Redesigning a two-helix minibinder, one question at a time

The target is a DUF2490 domain-containing protein from Thiotrichales; the sequence shown may be one domain of it. The binder is a 67-residue minibinder. Nobody has measured binding here: every structure and every outcome below comes from a structure prediction model.

Target sequence: MFLRVILIGVLMLAYQTTNANDAPAVNQDEIKRHYYRILAGYFIDTKLTEILAGDFEIDDRRTGIVGFEYSYLLWNSVFDWPLDVTGKVGVIRHFERGWQDDFNQYTLGIKAYYSGFPWQSRLRTRLGLAQGLSYVEKIPYIEYESLVRDRQKETSRLLNHLDLTVDVNVGDLFNWQAGKSCYFGTGIYHRSGVFGKLALFNHVDGGSNYLTLHLECLR
Starting binder sequence: DKEEKLEFIDELTEVFNLAYSIAVNRALEEMPKYPLQSSVILIFLKAVKIEFDDIVEDALDDDDDDD

Modelled complex:
């Protein structure tokens, strides 16, 4: 499912570059700029590429997250594409199920939302991708287990943050006027080092994935 | 099901490279008119490209360790 949405998004982006003047006019005073998101998810012990292929398994320990994110819309319709860009911050609570004390994670990043799908007039759909920083008060137990205990590698409280989401407009889905300001969807909430190459991330080579559901309302 | 996984990764890489190329070229084209937006987008795209390459390399290395 994620791959097909990603492929459709890419093809529509390619189509948009051939029709750069097709972006609809938007009244800047009517643009909702404040995004409020709640999310919940479970740790999954499969690689990101396998999750994208639809092959994932929630870890039996049921360690998981609940979080709140605030985003501010920096630019809408970037380059006359159906592409909106936000800055986002998040506070995420990790539930470690007794393997260690629960702790907070804080995220900061830029999130791009693509909404140029051919069905958009019937059901507003967003493909979102965020990139930024993740800071954790404690190393998640599953990262400690996989990096330190099993592979004798480093950990870091500060790592790269990635958030890949797909959501649909609740009001469009249910023909419900009050719900038209909100989106419901699924995603992968991710933190990792990059090739072990960055000293800022203590040369960490690995991380963690959480499969999430979310509600995000625009105001 | 290694062959199916490798085909998926190859297709994913082709899709990513196309999207990346389109977005980078457009940001460069728009730089004179929108220098701030284009610069932020290029930085974002670079970070995403680095992350994507890491994800792909990690997926391929584990397959090589299975023999």

In the starting model, the binder lays two helices against the target. In helix 1, F8, V15, L18, A19 and I22 run along a greasy stretch of target helix that includes L3, L7, V10 and L13. Further on, R26 hydrogen-bonds to the backbone of target F79 and packs on F79 and W81. Helix 2 begins near target W75, and its F44 sits among I110, A112, L129, A130 and Q131. Then E51 hydrogen-bonds to target N160, H190 and S192, while D58 and D62 form salt bridges with target K47. Each mutant below changes two positions of the best design so far, called the parent sequence. Try to guess each answer before reading it.

Q: In helix 2, V40 packs on target W75 and A47 packs on target Q131. What happens with the substitutions V40F and A47S?
A: Predicted affinity decreases, so the parent sequence stays. F40 keeps W75 and adds I110, and S47 hydrogen-bonds to Q131 through both backbone and side chain. Elsewhere, F44 loses A130 and I50 loses V194. Perhaps the bulkier ring at 40 disturbs its neighbors, but the two changes cannot be separated.

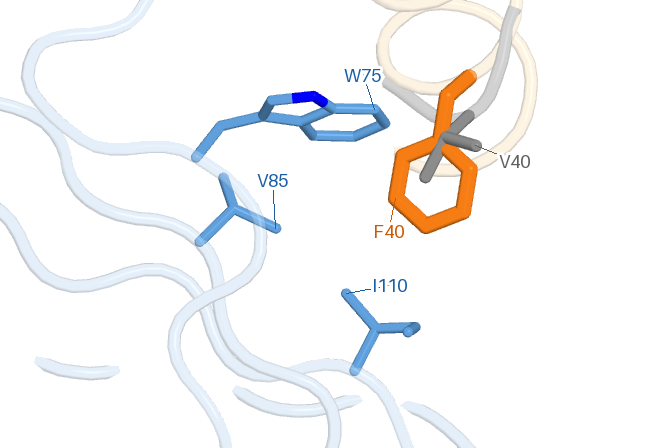
V40F in the binder, with target W75, V85 and I110; the old side chain is gray, the new one orange and the target's residues blue. Each close-up shows one of several predicted models, with close polar atoms joined by dashes; the discussion ignores those that don't recur across predictions.

Q: A19, in helix 1, packs on target V10, and I50, in helix 2, packs on target V194. How does the mutant with A19L and I50V fare?
A: It is expected to bind about as well as the parent sequence, which is kept. V50 still packs on V194, but L19 finds no steady target contact despite its larger side chain. Size alone evidently does not guarantee contact here.

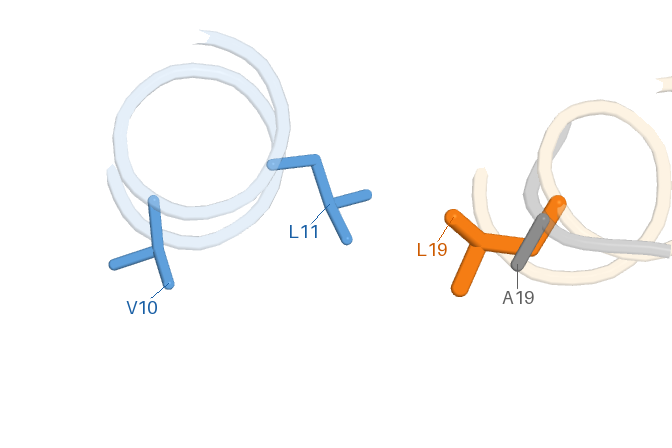
A19L in the binder, beside target V10 and L11.

Q: A23, in helix 1, only grazes target W81. D54, in helix 2, packs on V194 and F195, hydrogen-bonds to the backbone of F195, and lies close to D205, a target residue of like charge. What do A23V and D54S do together?
A: This mutant is expected to be a stronger binder, and both substitutions carry forward. V23 now packs on W81, while S54 keeps V194 but gives up the F195 contacts in this model. A likely reason is added greasy contact at 23, relief of charge repulsion at 54, or both.

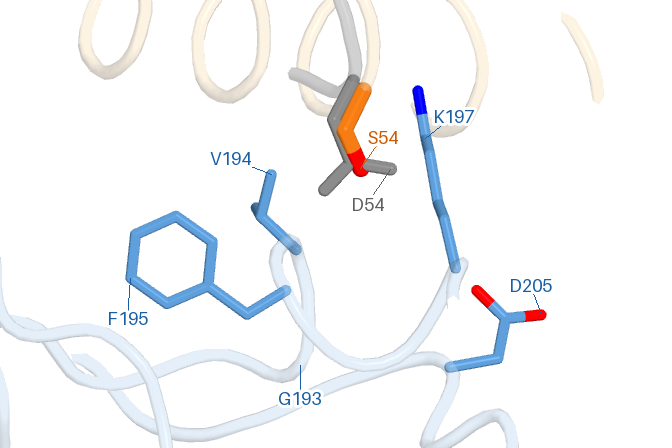
D54S in the binder, near target G193, V194, F195, K197 and D205.

Q: The parent sequence now has V23 and S54. Its L18 packs on target V10, and its S54 packs on target V194. What follows from L18H and S54I?
A: The mutant ranks lower in the predictions and is set aside. I54 packs on both V194 and F195, but H18 has no steady target contact, and L12 and I22 each lose a partner in the target's first helix. Histidine is more polar than leucine, which may suit this greasy stretch poorly.

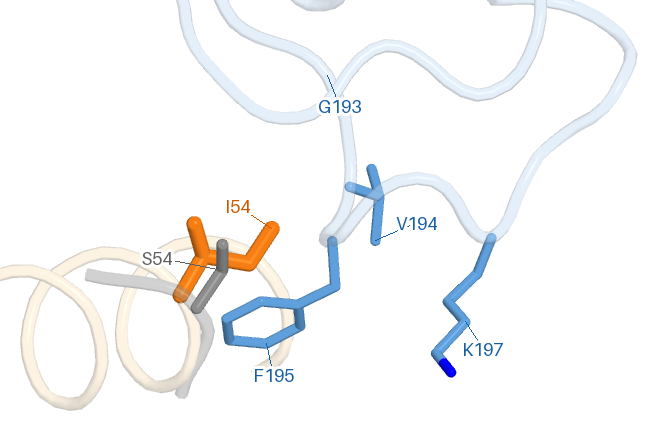
S54I in the binder, near target G193, V194, F195 and K197.

Q: A27, in helix 1, packs on target F79, and S38, in helix 2, lightly touches the same residue. Does the pair A27I and S38P help or hurt?
A: It is expected to hurt badly, and the parent sequence stands. The model no longer settles on a trustworthy placement for the binder, so there are no new contacts to read. Proline tends to disrupt helices, which may be part of the cause, though the larger side chain at 27 could also matter.

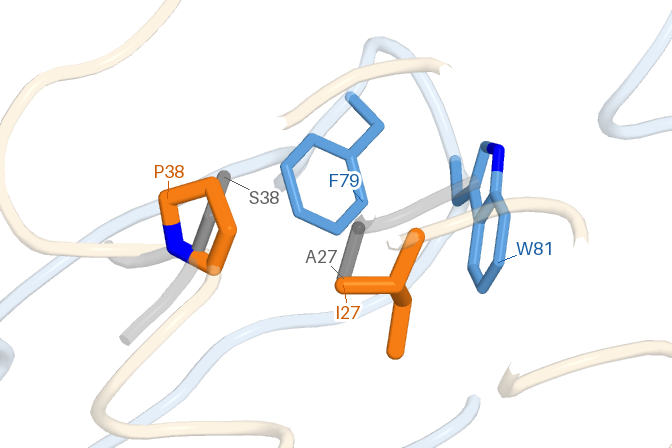
A27I and S38P in the binder, with target F79 and W81.

Q: A47 packs on target Q131, and E57, further along helix 2, just reaches target K197. What if they become A47L and E57G?
A: Predicted affinity is essentially unchanged, and the parent sequence is retained. L47 still packs on Q131, and G57 makes only slight contact with F195. Little contact was at stake at either position, which may be why little changes.

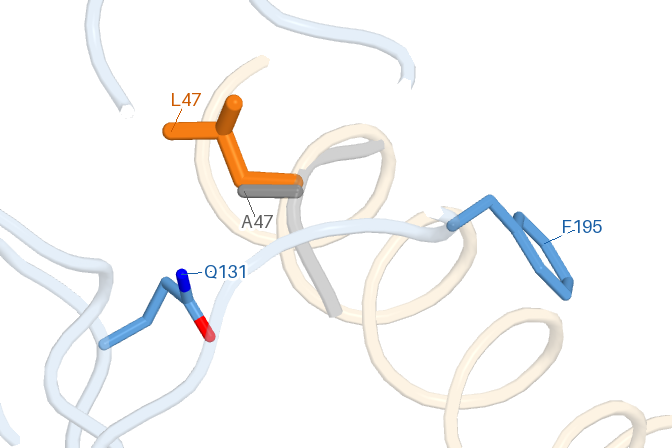
A47L in the binder, with target Q131 and F195.

Q: Q37 packs on target W75. F44 packs on target I110, A112, L129, A130 and Q131. How does the mutant with Q37N and F44L compare?
A: It is expected to be a much weaker binder, and it is dropped. N37 packs on W75 and gains a hydrogen bond to it, yet L44 retains only Q131 of the five residues F44 touched. Losing the aromatic ring probably leaves this pocket underfilled, though N37 may contribute.

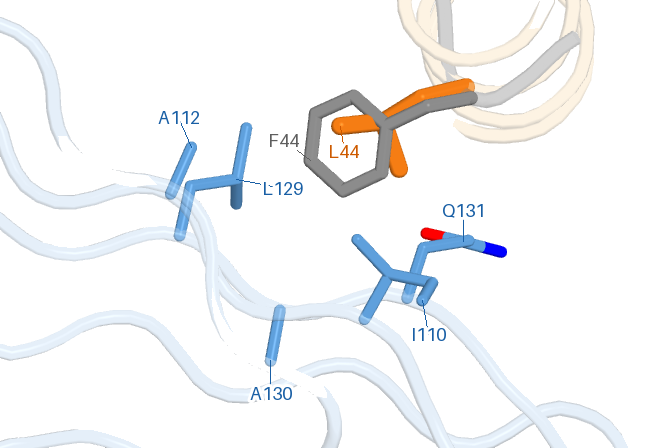
F44L in the binder, with target I110, A112, L129, A130 and Q131.

Q: R26 hydrogen-bonds to the backbone of target F79 and packs on F79 and W81. E51 hydrogen-bonds to target N160, H190 and S192 and packs on L162. What becomes of R26W and E51F?
A: The mutant ranks far lower in the predictions, so the parent sequence is unchanged. The model gives no reliable binding pose. Both substitutions replace a charged, hydrogen-bonding side chain with a bulky aromatic one, so lost polar contacts are a plausible cause at either site.

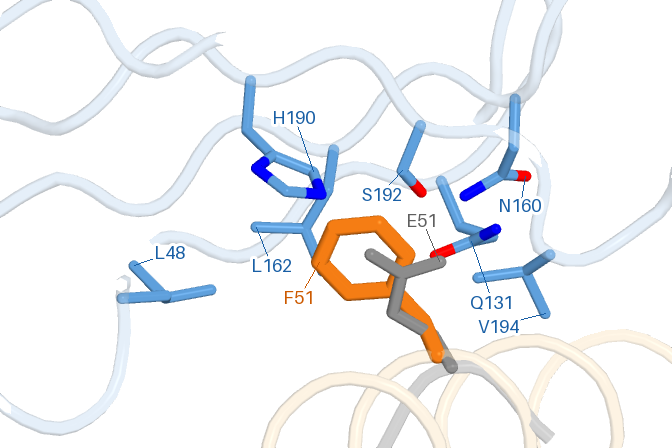
E51F in the binder, laid onto the earlier design's pose, near target L48, Q131, N160, L162, H190, S192 and V194.

Q: F44 again meets its five target residues, and V48, one turn along, packs on L129 and Q131. What do F44L and V48A do?
A: Predicted affinity decreases, and the parent sequence remains. L44 packs on Q131 alone, and A48 merely brushes L129 and Q131. S38 gains F79, but V23 loses W81, E51 loses its bond to H190, and D62 loses its salt bridge with K47. Two smaller side chains probably fill this area less well.

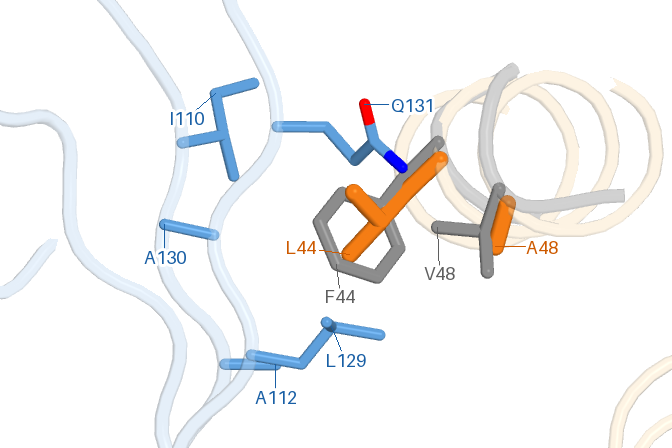
F44L and V48A in the binder, with target I110, A112, L129, A130 and Q131.

Q: L36, near the start of helix 2, packs on target W75, and F44 still sits among its five partners. What do L36E and F44Y bring?
A: This mutant ranks higher in the predictions, and both substitutions join the parent sequence. E36 has only a faint contact with W75. Y44 keeps I110, A112 and Q131 and hydrogen-bonds to the backbone of L129, while D53 gains F195. Tyrosine keeps an aromatic ring and adds a polar group, a likely advantage, although the share due to E36 is unknown.

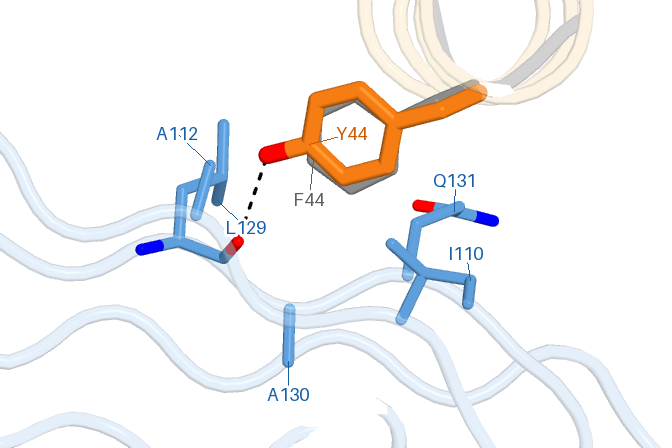
F44Y in the binder, with target I110, A112, L129, A130 and Q131.

Q: With E36 and Y44 in place, consider E14, which has no steady target contact, and V40, which packs on target W75. What do E14D and V40L change?
A: Very little: the mutant is predicted to bind about equally well, and the parent sequence is kept. D14 still touches nothing steadily, while L40 adds I110 to W75. Leucine and valine are both greasy, which may explain the tolerance.

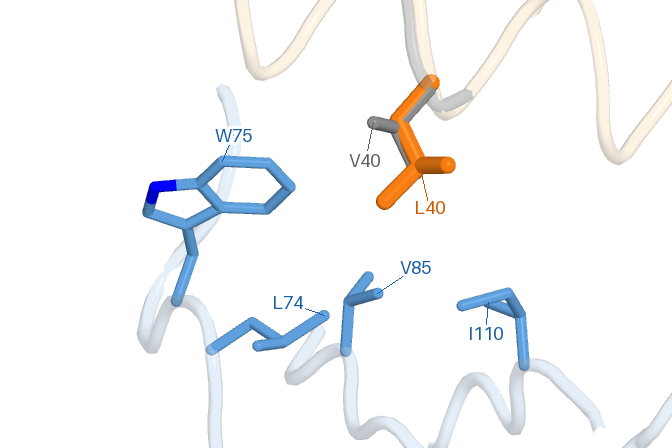
V40L in the binder, with target L74, W75, V85 and I110, in the mutant that also has E14D.

Q: V40L returns, this time with D67N at the binder's last residue, in a loop with no steady target contact. Does the new partner matter?
A: Apparently not; predicted affinity holds level, and the parent sequence stays. L40 again packs on W75 and I110, and N67 remains without steady contact. The extra I110 contact does not translate into a visible gain, and the contacts do not say why.

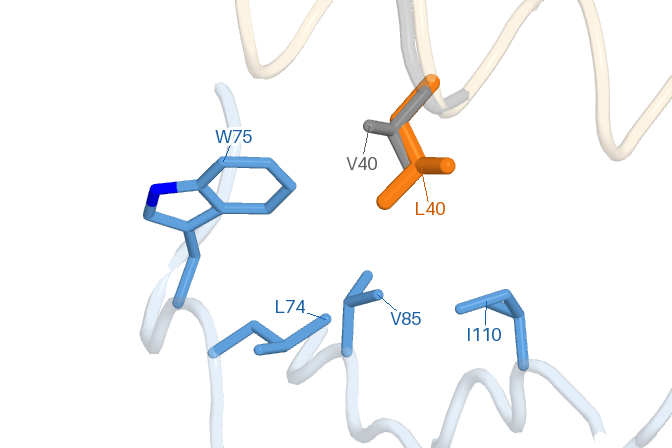
V40L in the binder, with target L74, W75, V85 and I110, in the mutant that also has D67N.

Q: V15, in helix 1, packs on target L7 and V10, and V40 packs on W75. What if V15I accompanies V40L?
A: The mutant is expected to perform on a par with the parent sequence, which is not replaced. I15 reaches L3 as well as L7 and V10, and L40 again touches W75 and I110. Both sites keep their greasy character, consistent with the flat result.

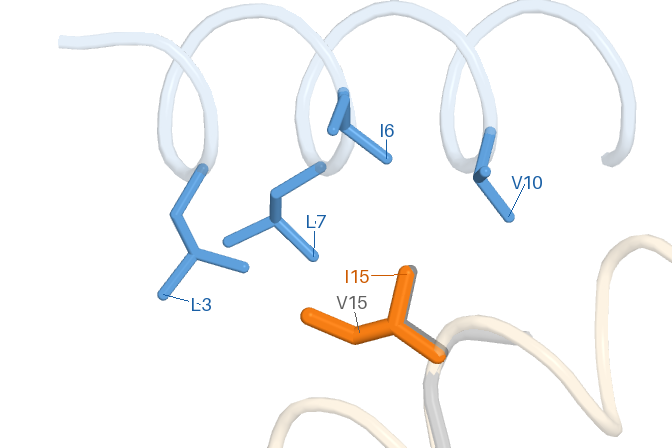
V15I in the binder, with target L3, I6, L7 and V10.

Q: Q37 packs on target W75, and A59, late in helix 2, packs on target T49. How do Q37W and A59V turn out?
A: They are expected to hurt severely, and the parent sequence is kept. No dependable pose emerges, so the contacts cannot say which substitution is responsible. Both new side chains are larger, and crowding is one possibility.

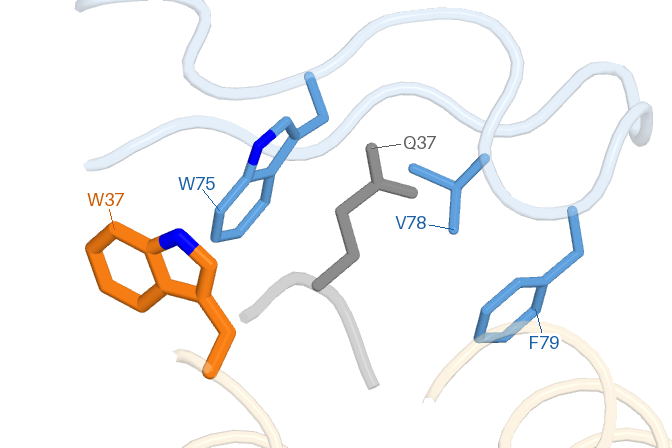
Q37W in the binder, laid onto the earlier design's pose, near target W75, V78 and F79.

Q: V15 packs on target L7 and V10, while R26 packs on F79 and W81 and hydrogen-bonds to the backbone of F79. What is the effect of V15K and R26L?
A: Predicted affinity drops sharply, and the mutant goes no further. K15 packs only on L11, and L26 still packs on F79 and W81 but cannot make the side-chain hydrogen bond. L12, L18 and I22 also lose contacts, though I22 gains T17. A charge in a greasy stretch and a lost hydrogen bond both seem costly, but their shares are unknown.

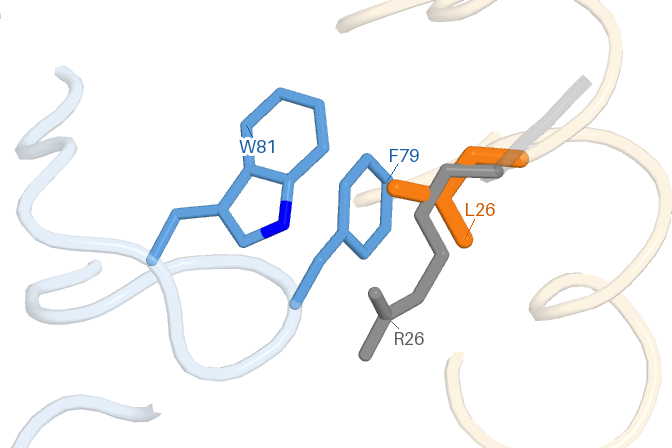
R26L in the binder, with target F79 and W81.

Q: V48 packs on target L129 and Q131, and I55 packs on target L48. What follows from V48T and I55W?
A: The mutant is expected to be a weaker binder, so the parent sequence stays. T48 hydrogen-bonds to Q131 but no longer packs on L129, and W55 adds L162 to L48. V40 gains I110, while L12, V15 and S54 each lose a contact. The more polar T48 may fit this greasy spot less well, but W55 could also be to blame.

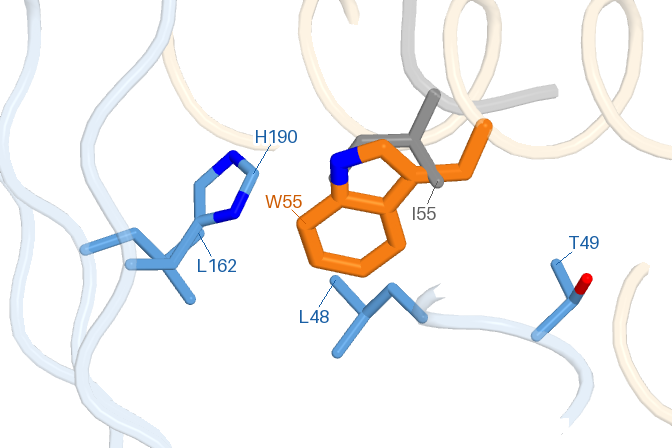
I55W in the binder, with target L48, T49, L162 and H190.

Q: A27 packs on target F79. D58 forms a salt bridge with target K47 but also lies near the like-charged D205. What do A27F and D58N do?
A: This mutant ranks far lower in the predictions and is not carried forward. F27 still packs on F79, while N58 trades the salt bridge for packing on F195. E57 gains a salt bridge with K197, but V15, V48 and D53 each lose a contact. Losing the charge that pairs with K47 is a plausible cost, as is the bulk at 27.

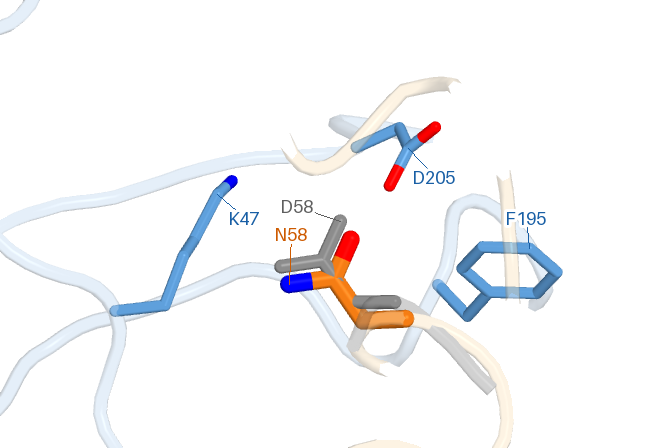
D58N in the binder, with target K47, F195 and D205.

The best design overall is therefore the starting sequence with A23V, D54S, L36E and F44Y. It is predicted to bind better than the start, and its modelled interface is confident. In this final model, S54 packs on V194 and F195 and hydrogen-bonds to the backbone of F195.

Final binder sequence: DKEEKLEFIDELTEVFNLAYSIVVNRALEEMPKYPEQSSVILIYLKAVKIEFDSIVEDALDDDDDDD

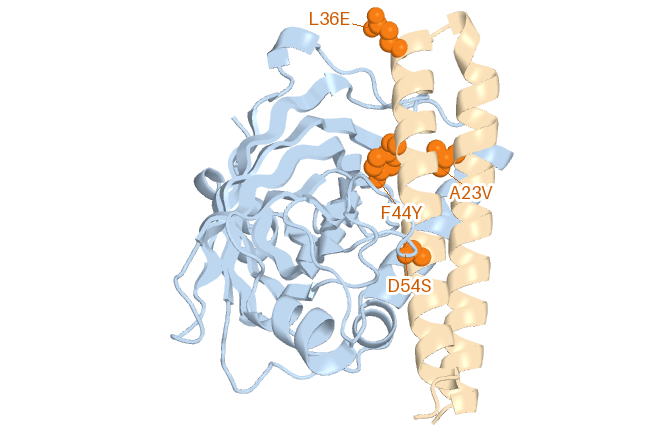
The whole final complex, with the target in pale blue, the binder in pale orange, and the side chains that differ from the start as orange spheres.

What does this target want from a binder? Since every mutant changes two positions, these lessons are what the predictions favor, not proof about single residues. Along helix 1, positions 15 and 18 face the target's greasy first helix and call for greasy side chains: isoleucine is tolerated at 15, whereas the mutants with lysine at 15 or histidine at 18 do worse. Position 23 seems to suit a valine against W81. Position 26 favors arginine, which both packs on F79 and W81 and hydrogen-bonds; the leucine and tryptophan mutants both fall far behind. Position 27 is best left as a small alanine, since both mutants with a larger residue there do much worse.

In helix 2, position 44 is central. It wants an aromatic ring, with tyrosine in the best design, and both leucine mutants lose ground. Position 40 accepts valine or leucine equally well, while phenylalanine appears in a weaker mutant. Keep glutamine at 37 and valine at 48, where every mutant tried does worse. Further along, E51 should keep its hydrogen bonds to N160, H190 and S192, and D58 its salt bridge with K47. Near D205, a small polar serine at 54 looks better than aspartate. Above all, avoid polar or charged residues against the greasy first helix, added bulk at 27, and loss of the ring at 44, and do not assume that one more contact means stronger predicted binding.